Scientist: The target is a putative Se/S carrier protein-like domain-containing protein from Chloroflexota.
Target sequence: MAKTFSVLLFHTSSHAIRAEKLLEEKGTACKLIPVPRHLSSDCGVCVRVRRQDRDKAEKLLEGAGVEVVEVHDL
Starting nanobody, numbered sequentially along the chain: QVQLQESGGGLVQAGGSLRLSCAVSGISISLLDMYWYRQAPGKQRELVAIIDSDGNIAYADSAKGRFTISRDNTKNTVYLQMDNLKPEDTAVYYCNAVRGLLSYWGQGTQVTVSS

The two are predicted to dock like this:
Amino acid sequence: MAKTFSVLLFHTSSHAIRAEKLLEEKGTACKLIPVPRHLSSDCGVCVRVRRQDRDKAEKLLEGAGVEVVEVHDL
Amino acid sequence: QVQLQESGGGLVQAGGSLRLSCAVSGISISLLDMYWYRQAPGKQRELVAIIDSDGNIAYADSAKGRFTISRDNTKNTVYLQMDNLKPEDTAVYYCNAVRGLLSYWGQGTQVTVSS
Repeated sequence: MAKTFSVLLFHTSSHAIRAEKLLEEKGTACKLIPVPRHLSSDCGVCVRVRRQDRDKAEKLLEGAGVEVVEVHDL
Repeated sequence: QVQLQESGGGLVQAGGSLRLSCAVSGISISLLDMYWYRQAPGKQRELVAIIDSDGNIAYADSAKGRFTISRDNTKNTVYLQMDNLKPEDTAVYYCNAVRGLLSYWGQGTQVTVSS
């Protein structure tokens, strides 16, 4: 099953903003986006990466102490 | 102001095709991540397809092989070509545009697939 993107969910918008900046600094393509409608009924922000970068992004954020709450492939 | 207008919905027999359009005004679609969602009566709104500002495309499993998202920057319009339609595809289809943290929605267009 081929997926194109992964979205990383965080506890707060501050976590998401920090994650986006860290990934950008480390050269991992990402975007800060509103949480896609089908994943949550509440407003919020998350970080989207390419599916191929999912594992790398998670490891970078874990190493920097930025906890990822959920990961969804799109 | 940014506005999205869906069109192209209607009644079609199973096995048929429709092309939905989402005309965008107020901003170039080249700056936007564009989504198609659909919502059947009594169900939650579900993702159908994505085309991001760089042209990367993703489909929900239910859409793969039957639906094609595309865009025409000169008409500032995003399309959803829907082939081999099934009664289960009956829904209101919405386009959604995202720029940074801003999100814009169209009013939706009804697609009804009869057996």
Every structure here, and every shift in binding, is computed rather than measured. Does p.Ile50Met, in CDR2, make this binder stickier to the target?

Colleague: No, less sticky, by a plain margin in the predictions. In the starting design, binder Ile50 sits against Phe5 and Leu74 of the target, a small greasy patch. With methionine there, the prediction doesn't settle on a reliable placement, so no new contacts can be read. Methionine is also greasy but more flexible, and may fill that patch less neatly. The starting design stays the best design so far.

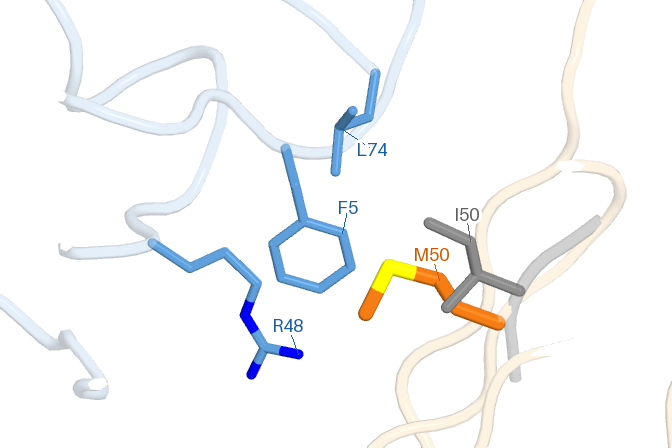
Close-up of p.Ile50Met, with the old side chain in gray, the new one in orange and target residues Phe5, Arg48 and Leu74 in blue. In every panel, a dashed line is a polar contact in that particular model; some don't hold up in repeat predictions, and the text doesn't count them.

Scientist: Next, CDR3. If p.Leu101Ile were made, would binding to the target suffer?

Colleague: Yes, binding is predicted to suffer, again plainly. Binder Leu101 nestles among Leu32, Ile33 and Val45 of the target, all hydrophobic. Isoleucine is just as greasy and the same size, but it branches at a different point, and the model loses its confident placement. Presumably shape matters here as well as greasiness. Leucine stays.

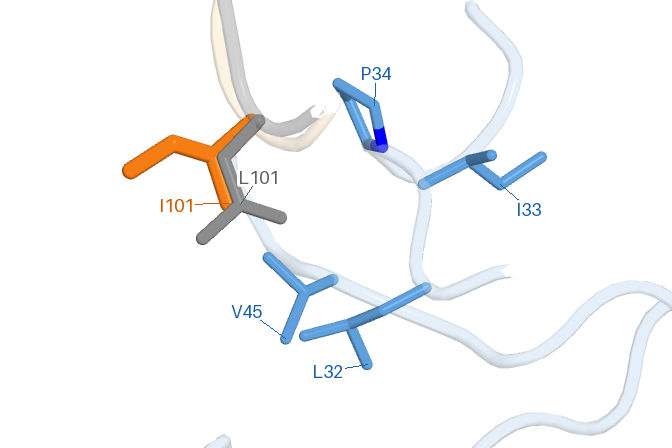
Close-up of p.Leu101Ile, the variant laid onto the earlier design's pose, with target residues Leu32, Ile33, Pro34 and Val45.

Scientist: Back to CDR2. Does p.Ser53Gln reduce binding to the target?

Colleague: Yes, it's predicted to reduce it, plainly though not drastically. Binder Ser53 hydrogen-bonds to target Lys31. Glutamine could in principle do the same, but the variant comes back without a trustworthy pose, so whether it does is unknown. One plausible reason is size: glutamine is much longer than serine. The swap is dropped.

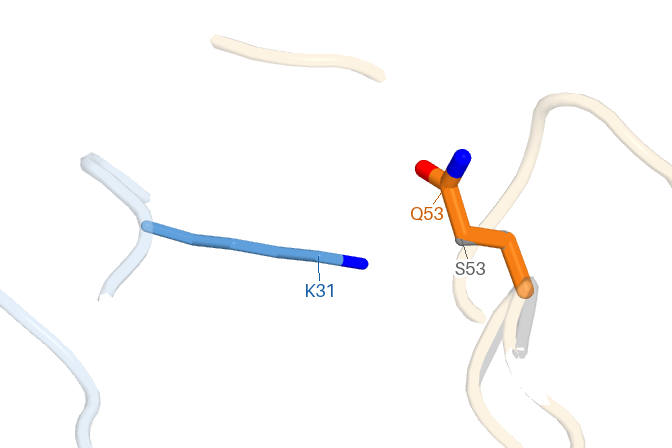
Close-up of p.Ser53Gln, the variant laid onto the earlier design's pose, with target residue Lys31.

Scientist: Staying in CDR2, how does p.Ile57Leu alter the interaction between the binder and the target?

Colleague: The interaction is enhanced, and by a large margin in the predictions. The contacts don't really say why. Residue 57 of the binder hydrogen-bonds to target Thr4 through its backbone, and that bond is there before and after the swap. The one listed change nearby is a loss: Ser53 no longer bonds to target Lys31. So that serine bond looks dispensable, and the benefit of leucine remains unexplained. Leu57 is carried forward in the new best design so far.

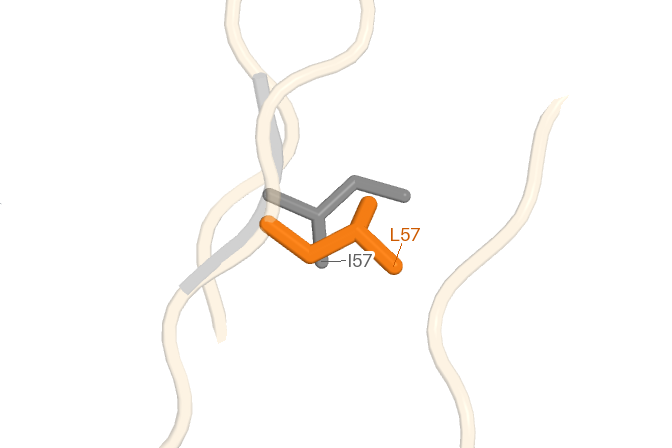
Close-up of p.Ile57Leu, with no target residue close enough to be drawn.

Scientist: With Leu57 in place, what's your best estimate for p.Ala58Gln, next door: does it strengthen, weaken or preserve binding to the target?

Colleague: Weakens, by this estimate, and heavily. Binder Ala58 is a small side chain resting against target Phe5. Glutamine is far larger and polar, and the model can't place the variant with confidence. The likeliest reading is that there's little spare room beside Phe5. Alanine stays.

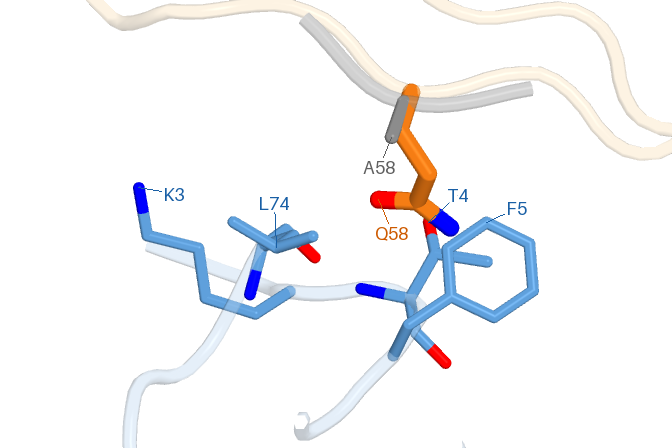
Close-up of p.Ala58Gln, the variant laid onto the earlier design's pose, with target residues Lys3, Thr4, Phe5 and Leu74.

Scientist: Now CDR1. Does p.Ile29Val make the binder stickier?

Colleague: Yes, stickier, by a plain predicted margin. Yet residue 29 of the binder has no steady contact with the target, either as isoleucine or as valine. The swap trims a greasy side chain slightly, and any effect would have to be indirect, perhaps through how the loop is held. The contacts can't confirm that. Val29 joins Leu57 in the best design so far.

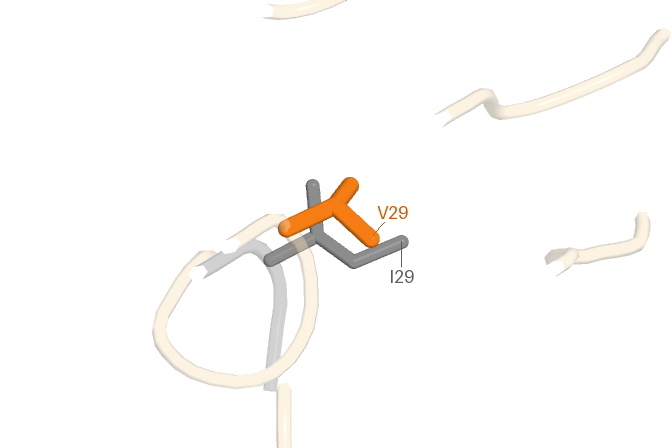
Close-up of p.Ile29Val, with no target residue close enough to be drawn.

Scientist: Position 101 again: if p.Leu101Pro were made, would binding suffer?

Colleague: Yes, severely, according to the predictions. Leu101 still sits among target residues Leu32, Ile33 and Val45. Proline is smaller and stiffens the backbone, which could disturb both the fit and the CDR3 loop itself. No dependable pose emerges, so that remains an inference. Leucine is kept.

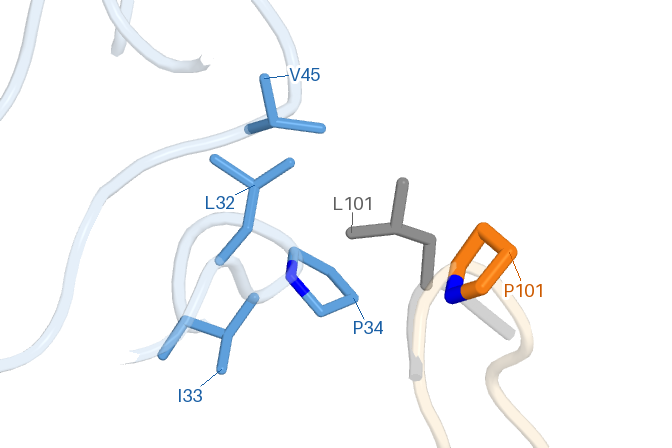
Close-up of p.Leu101Pro, the variant laid onto the earlier design's pose, with target residues Leu32, Ile33, Pro34 and Val45.

Scientist: And p.Ala58Asn? Does it reduce binding to the target?

Colleague: Yes, it's predicted to reduce it, plainly, and this time the pose is clear enough to read. The asparagine side chain hydrogen-bonds to the backbone of target residues Thr4, Phe5 and Leu74 and rests against all three, where alanine touched only Phe5. Binder Leu47 also gains contact with Leu74. But the neighbors pay: Ile50 loses its contact with Leu74, Asp61 its salt bridge with target Lys3, and Lys64 its hydrogen bond to the backbone of target Ala2. The larger side chain probably costs more around it than it earns. Ala58 remains.

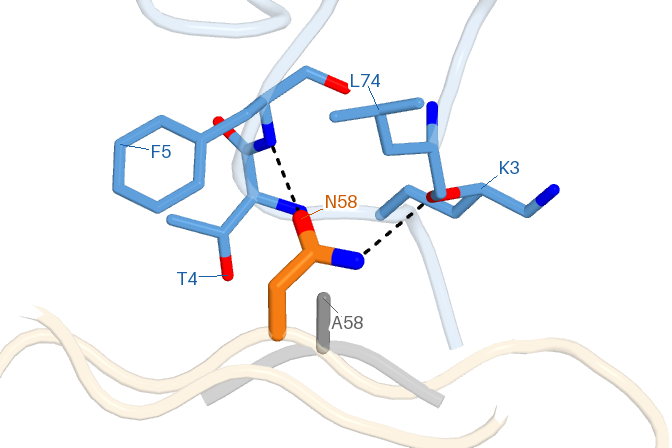
Close-up of p.Ala58Asn, with target residues Lys3, Thr4, Phe5 and Leu74.

Scientist: How does p.Leu101Asn alter the interaction between the binder and the target?

Colleague: The interaction is diminished, by a large predicted margin. Leucine's contacts with target Leu32, Ile33 and Val45 disappear, and asparagine finds no steady partner. The whole binder is also posed differently, so the contacts can't be compared one for one. Still, a polar side chain is a poor match for a hydrophobic pocket, which fits the result. The best design so far is unchanged.

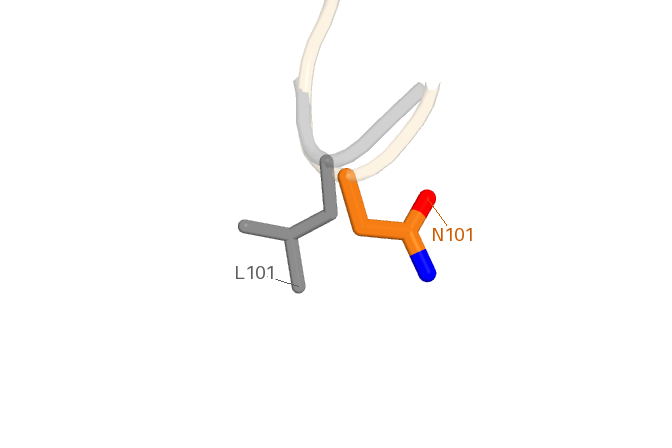
Close-up of p.Leu101Asn, the old binder laid onto the new pose, with no target residue close enough to be drawn.

Scientist: Your best estimate for p.Asp33Ser, in CDR1: stronger, weaker or the same?

Colleague: Weaker, by this estimate, and by a lot. Binder Asp33 forms a salt bridge with target Lys31. Serine is polar but uncharged, so it can't offer that attraction, and the model no longer commits to a binding pose. Losing the negative charge is the simplest explanation. Aspartate stays.

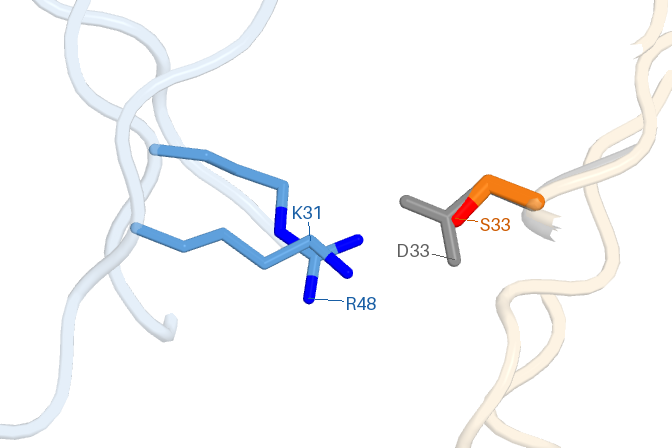
Close-up of p.Asp33Ser, the variant laid onto the earlier design's pose, with target residues Lys31 and Arg48.

Scientist: Does p.Ala58Leu make the binder stickier, given that target Phe5 is greasy?

Colleague: No, much less sticky in the predictions. Leucine suits Phe5 in polarity but is considerably bulkier than alanine, and the variant's placement can't be relied on. Together with glutamine and asparagine, this suggests that size is the trouble at 58, whether the newcomer is polar or greasy. Alanine holds its place.

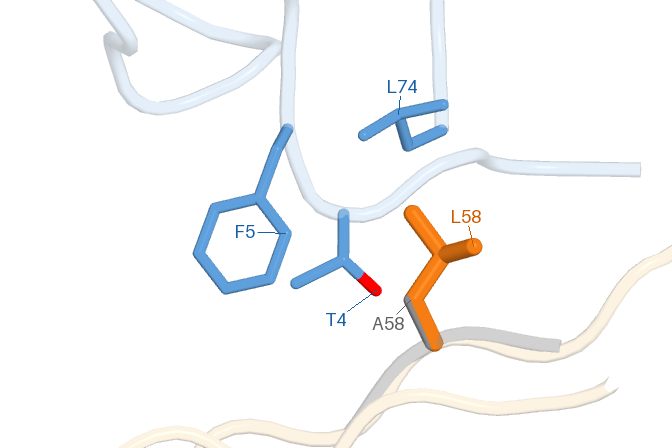
Close-up of p.Ala58Leu, the variant laid onto the earlier design's pose, with target residues Thr4, Phe5 and Leu74.

Scientist: If p.Tyr35Phe were made in CDR1, would binding to the target suffer?

Colleague: Yes, and badly, the predictions say. The swap removes only a hydroxyl group, and Tyr35 of the binder makes no more than a glancing contact with target Ile33. Nothing at the interface accounts for so large a drop. The hydroxyl may help hold the binder's own loops in shape, but with no firm pose for the variant, that's a guess. Tyrosine is retained.

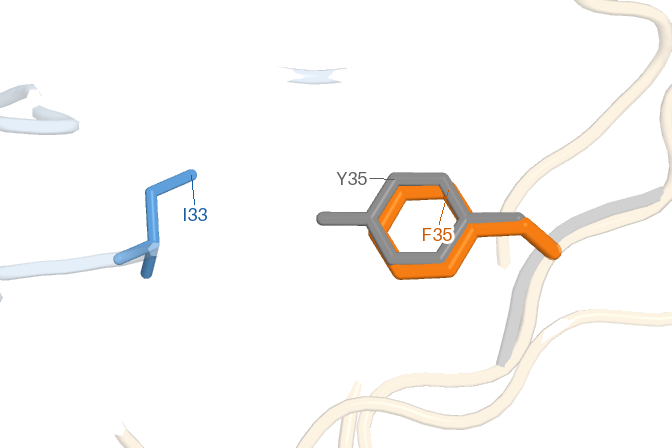
Close-up of p.Tyr35Phe, the variant laid onto the earlier design's pose, with target residue Ile33.

Scientist: Does p.Leu57Tyr reduce binding to the target?

Colleague: Yes, it's predicted to reduce it greatly. The hydrogen bond from residue 57 to target Thr4 comes from the backbone, so tyrosine could in principle keep it, but the model gives no solid pose in which to check. Tyrosine's large aromatic ring may simply not suit a spot where leucine does well. Leu57 stays.

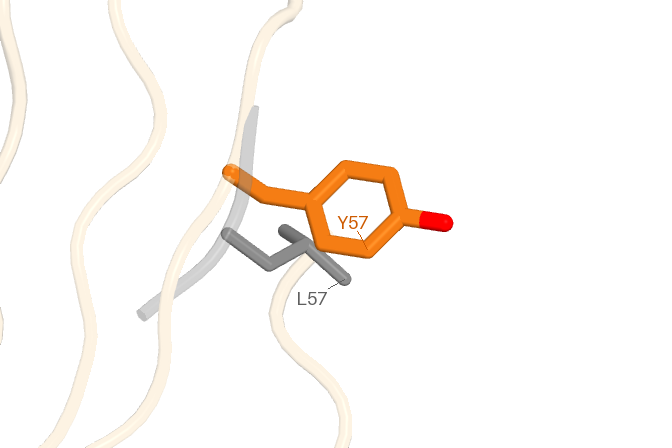
Close-up of p.Leu57Tyr, with no target residue close enough to be drawn.

Scientist: Asparagine is nearly the same size as aspartate. How does p.Asp33Asn alter the interaction?

Colleague: It's diminished, again by a large predicted margin. Asparagine keeps the approximate shape of Asp33 but not its negative charge, so the salt bridge with target Lys31 is no longer possible. The variant's pose is too uncertain to show what replaces it. Since serine fares badly here too, charge looks like what counts. Asp33 is kept.

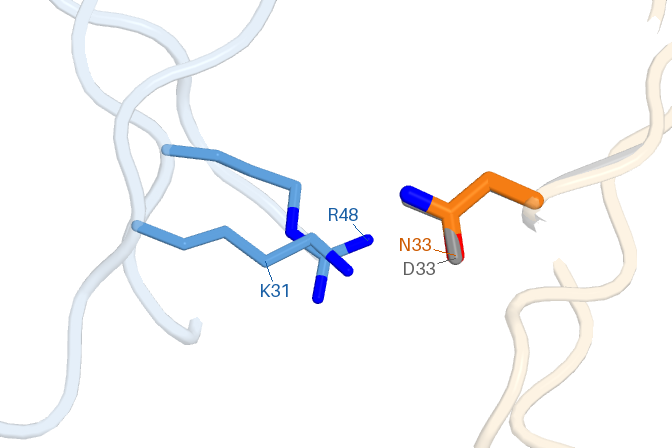
Close-up of p.Asp33Asn, the variant laid onto the earlier design's pose, with target residues Lys31 and Arg48.

Scientist: Your best estimate for p.Asp52Phe, in CDR2?

Colleague: Weakens binding, by this estimate, and strongly. Binder Asp52 touches target Phe5 and forms a salt bridge with target Arg48. Phenylalanine might have liked Phe5, but it carries no charge to pair with the arginine and is much bulkier. The prediction yields no convincing pose, so those two effects can't be separated. Aspartate remains.

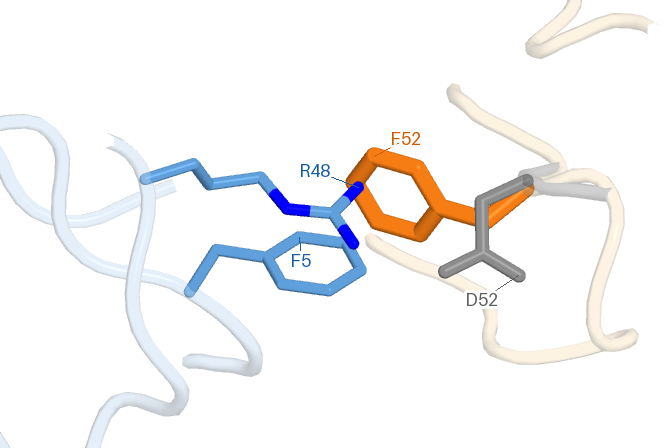
Close-up of p.Asp52Phe, the variant laid onto the earlier design's pose, with target residues Phe5 and Arg48.

Scientist: And p.Asn56Ile, also in CDR2: does it make the binder stickier?

Colleague: Yes, stickier, by a plain predicted margin. Asn56 of the binder already rests against target Phe5. Isoleucine keeps that contact and adds one with target Arg50, while neighboring Ala58 gains contact with Thr4. A greasy side chain is a more natural partner for Phe5 than a polar one, and it can also lie against the carbon chain of an arginine. Ile56 is carried forward.

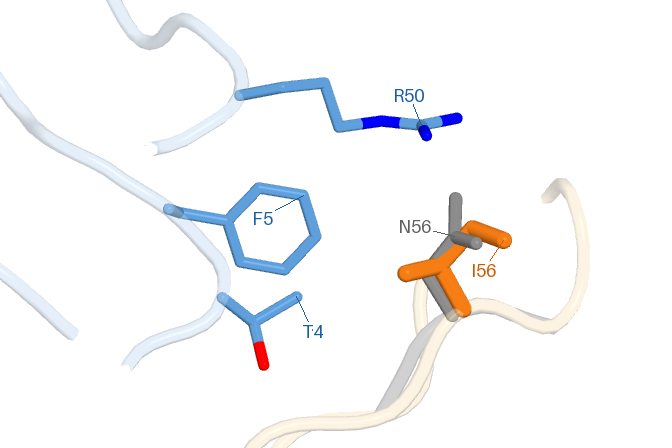
Close-up of p.Asn56Ile, with target residues Thr4, Phe5 and Arg50.

Scientist: Where does that leave the design?

Colleague: The overall best carries p.Ile29Val + p.Asn56Ile + p.Ile57Leu, and it's predicted to bind far better than the starting nanobody, with a confident modelled interface.
Final design: QVQLQESGGGLVQAGGSLRLSCAVSGISVSLLDMYWYRQAPGKQRELVAIIDSDGILAYADSAKGRFTISRDNTKNTVYLQMDNLKPEDTAVYYCNAVRGLLSYWGQGTQVTVSS

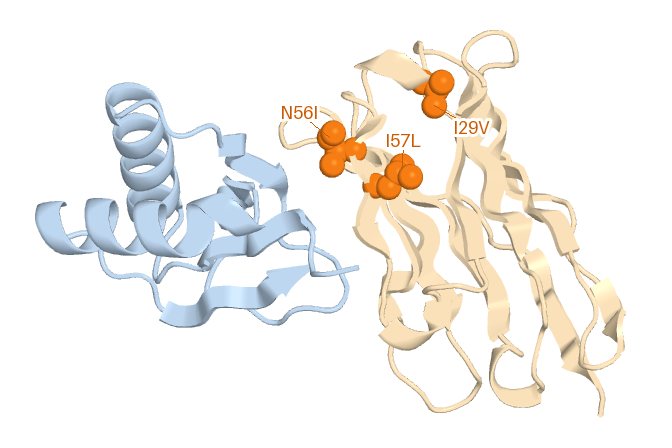
The whole final complex, with the target in pale blue, the binder in pale orange and the side chains that differ from the start as orange spheres.

Scientist: So what does this target want from a binder?

Colleague: The predictions favor three things. First, negative charge facing the target's basic residues: Asp33 pairs with Lys31 and Arg48, and Asp52 with Arg48. Uncharged replacements fare much worse at both positions, though only phenylalanine was tried at 52. Asp61, paired with target Lys3, fits the same pattern but was never varied.

Second, well-shaped greasy side chains: leucine at 101 for the Leu32, Ile33 and Val45 pocket, and isoleucine at 50 and 56 around Phe5. Even close relatives lose out at 50 and 101, so greasiness alone isn't enough.

Third, something small at 58, where every larger side chain tried is predicted to weaken binding, even one that gains hydrogen bonds.

Leucine at 57, valine at 29 and tyrosine at 35 are also favored, but the contacts don't explain why. At 53, serine is preferred over glutamine, although its bond to Lys31 seems expendable. Framework residues Tyr37, Arg45 and Trp105 meet target Arg37 but are untested, so their value is open.

What to avoid, then, is removing the acids at 33 and 52, putting polar residues or proline at 101, and adding bulk at 58.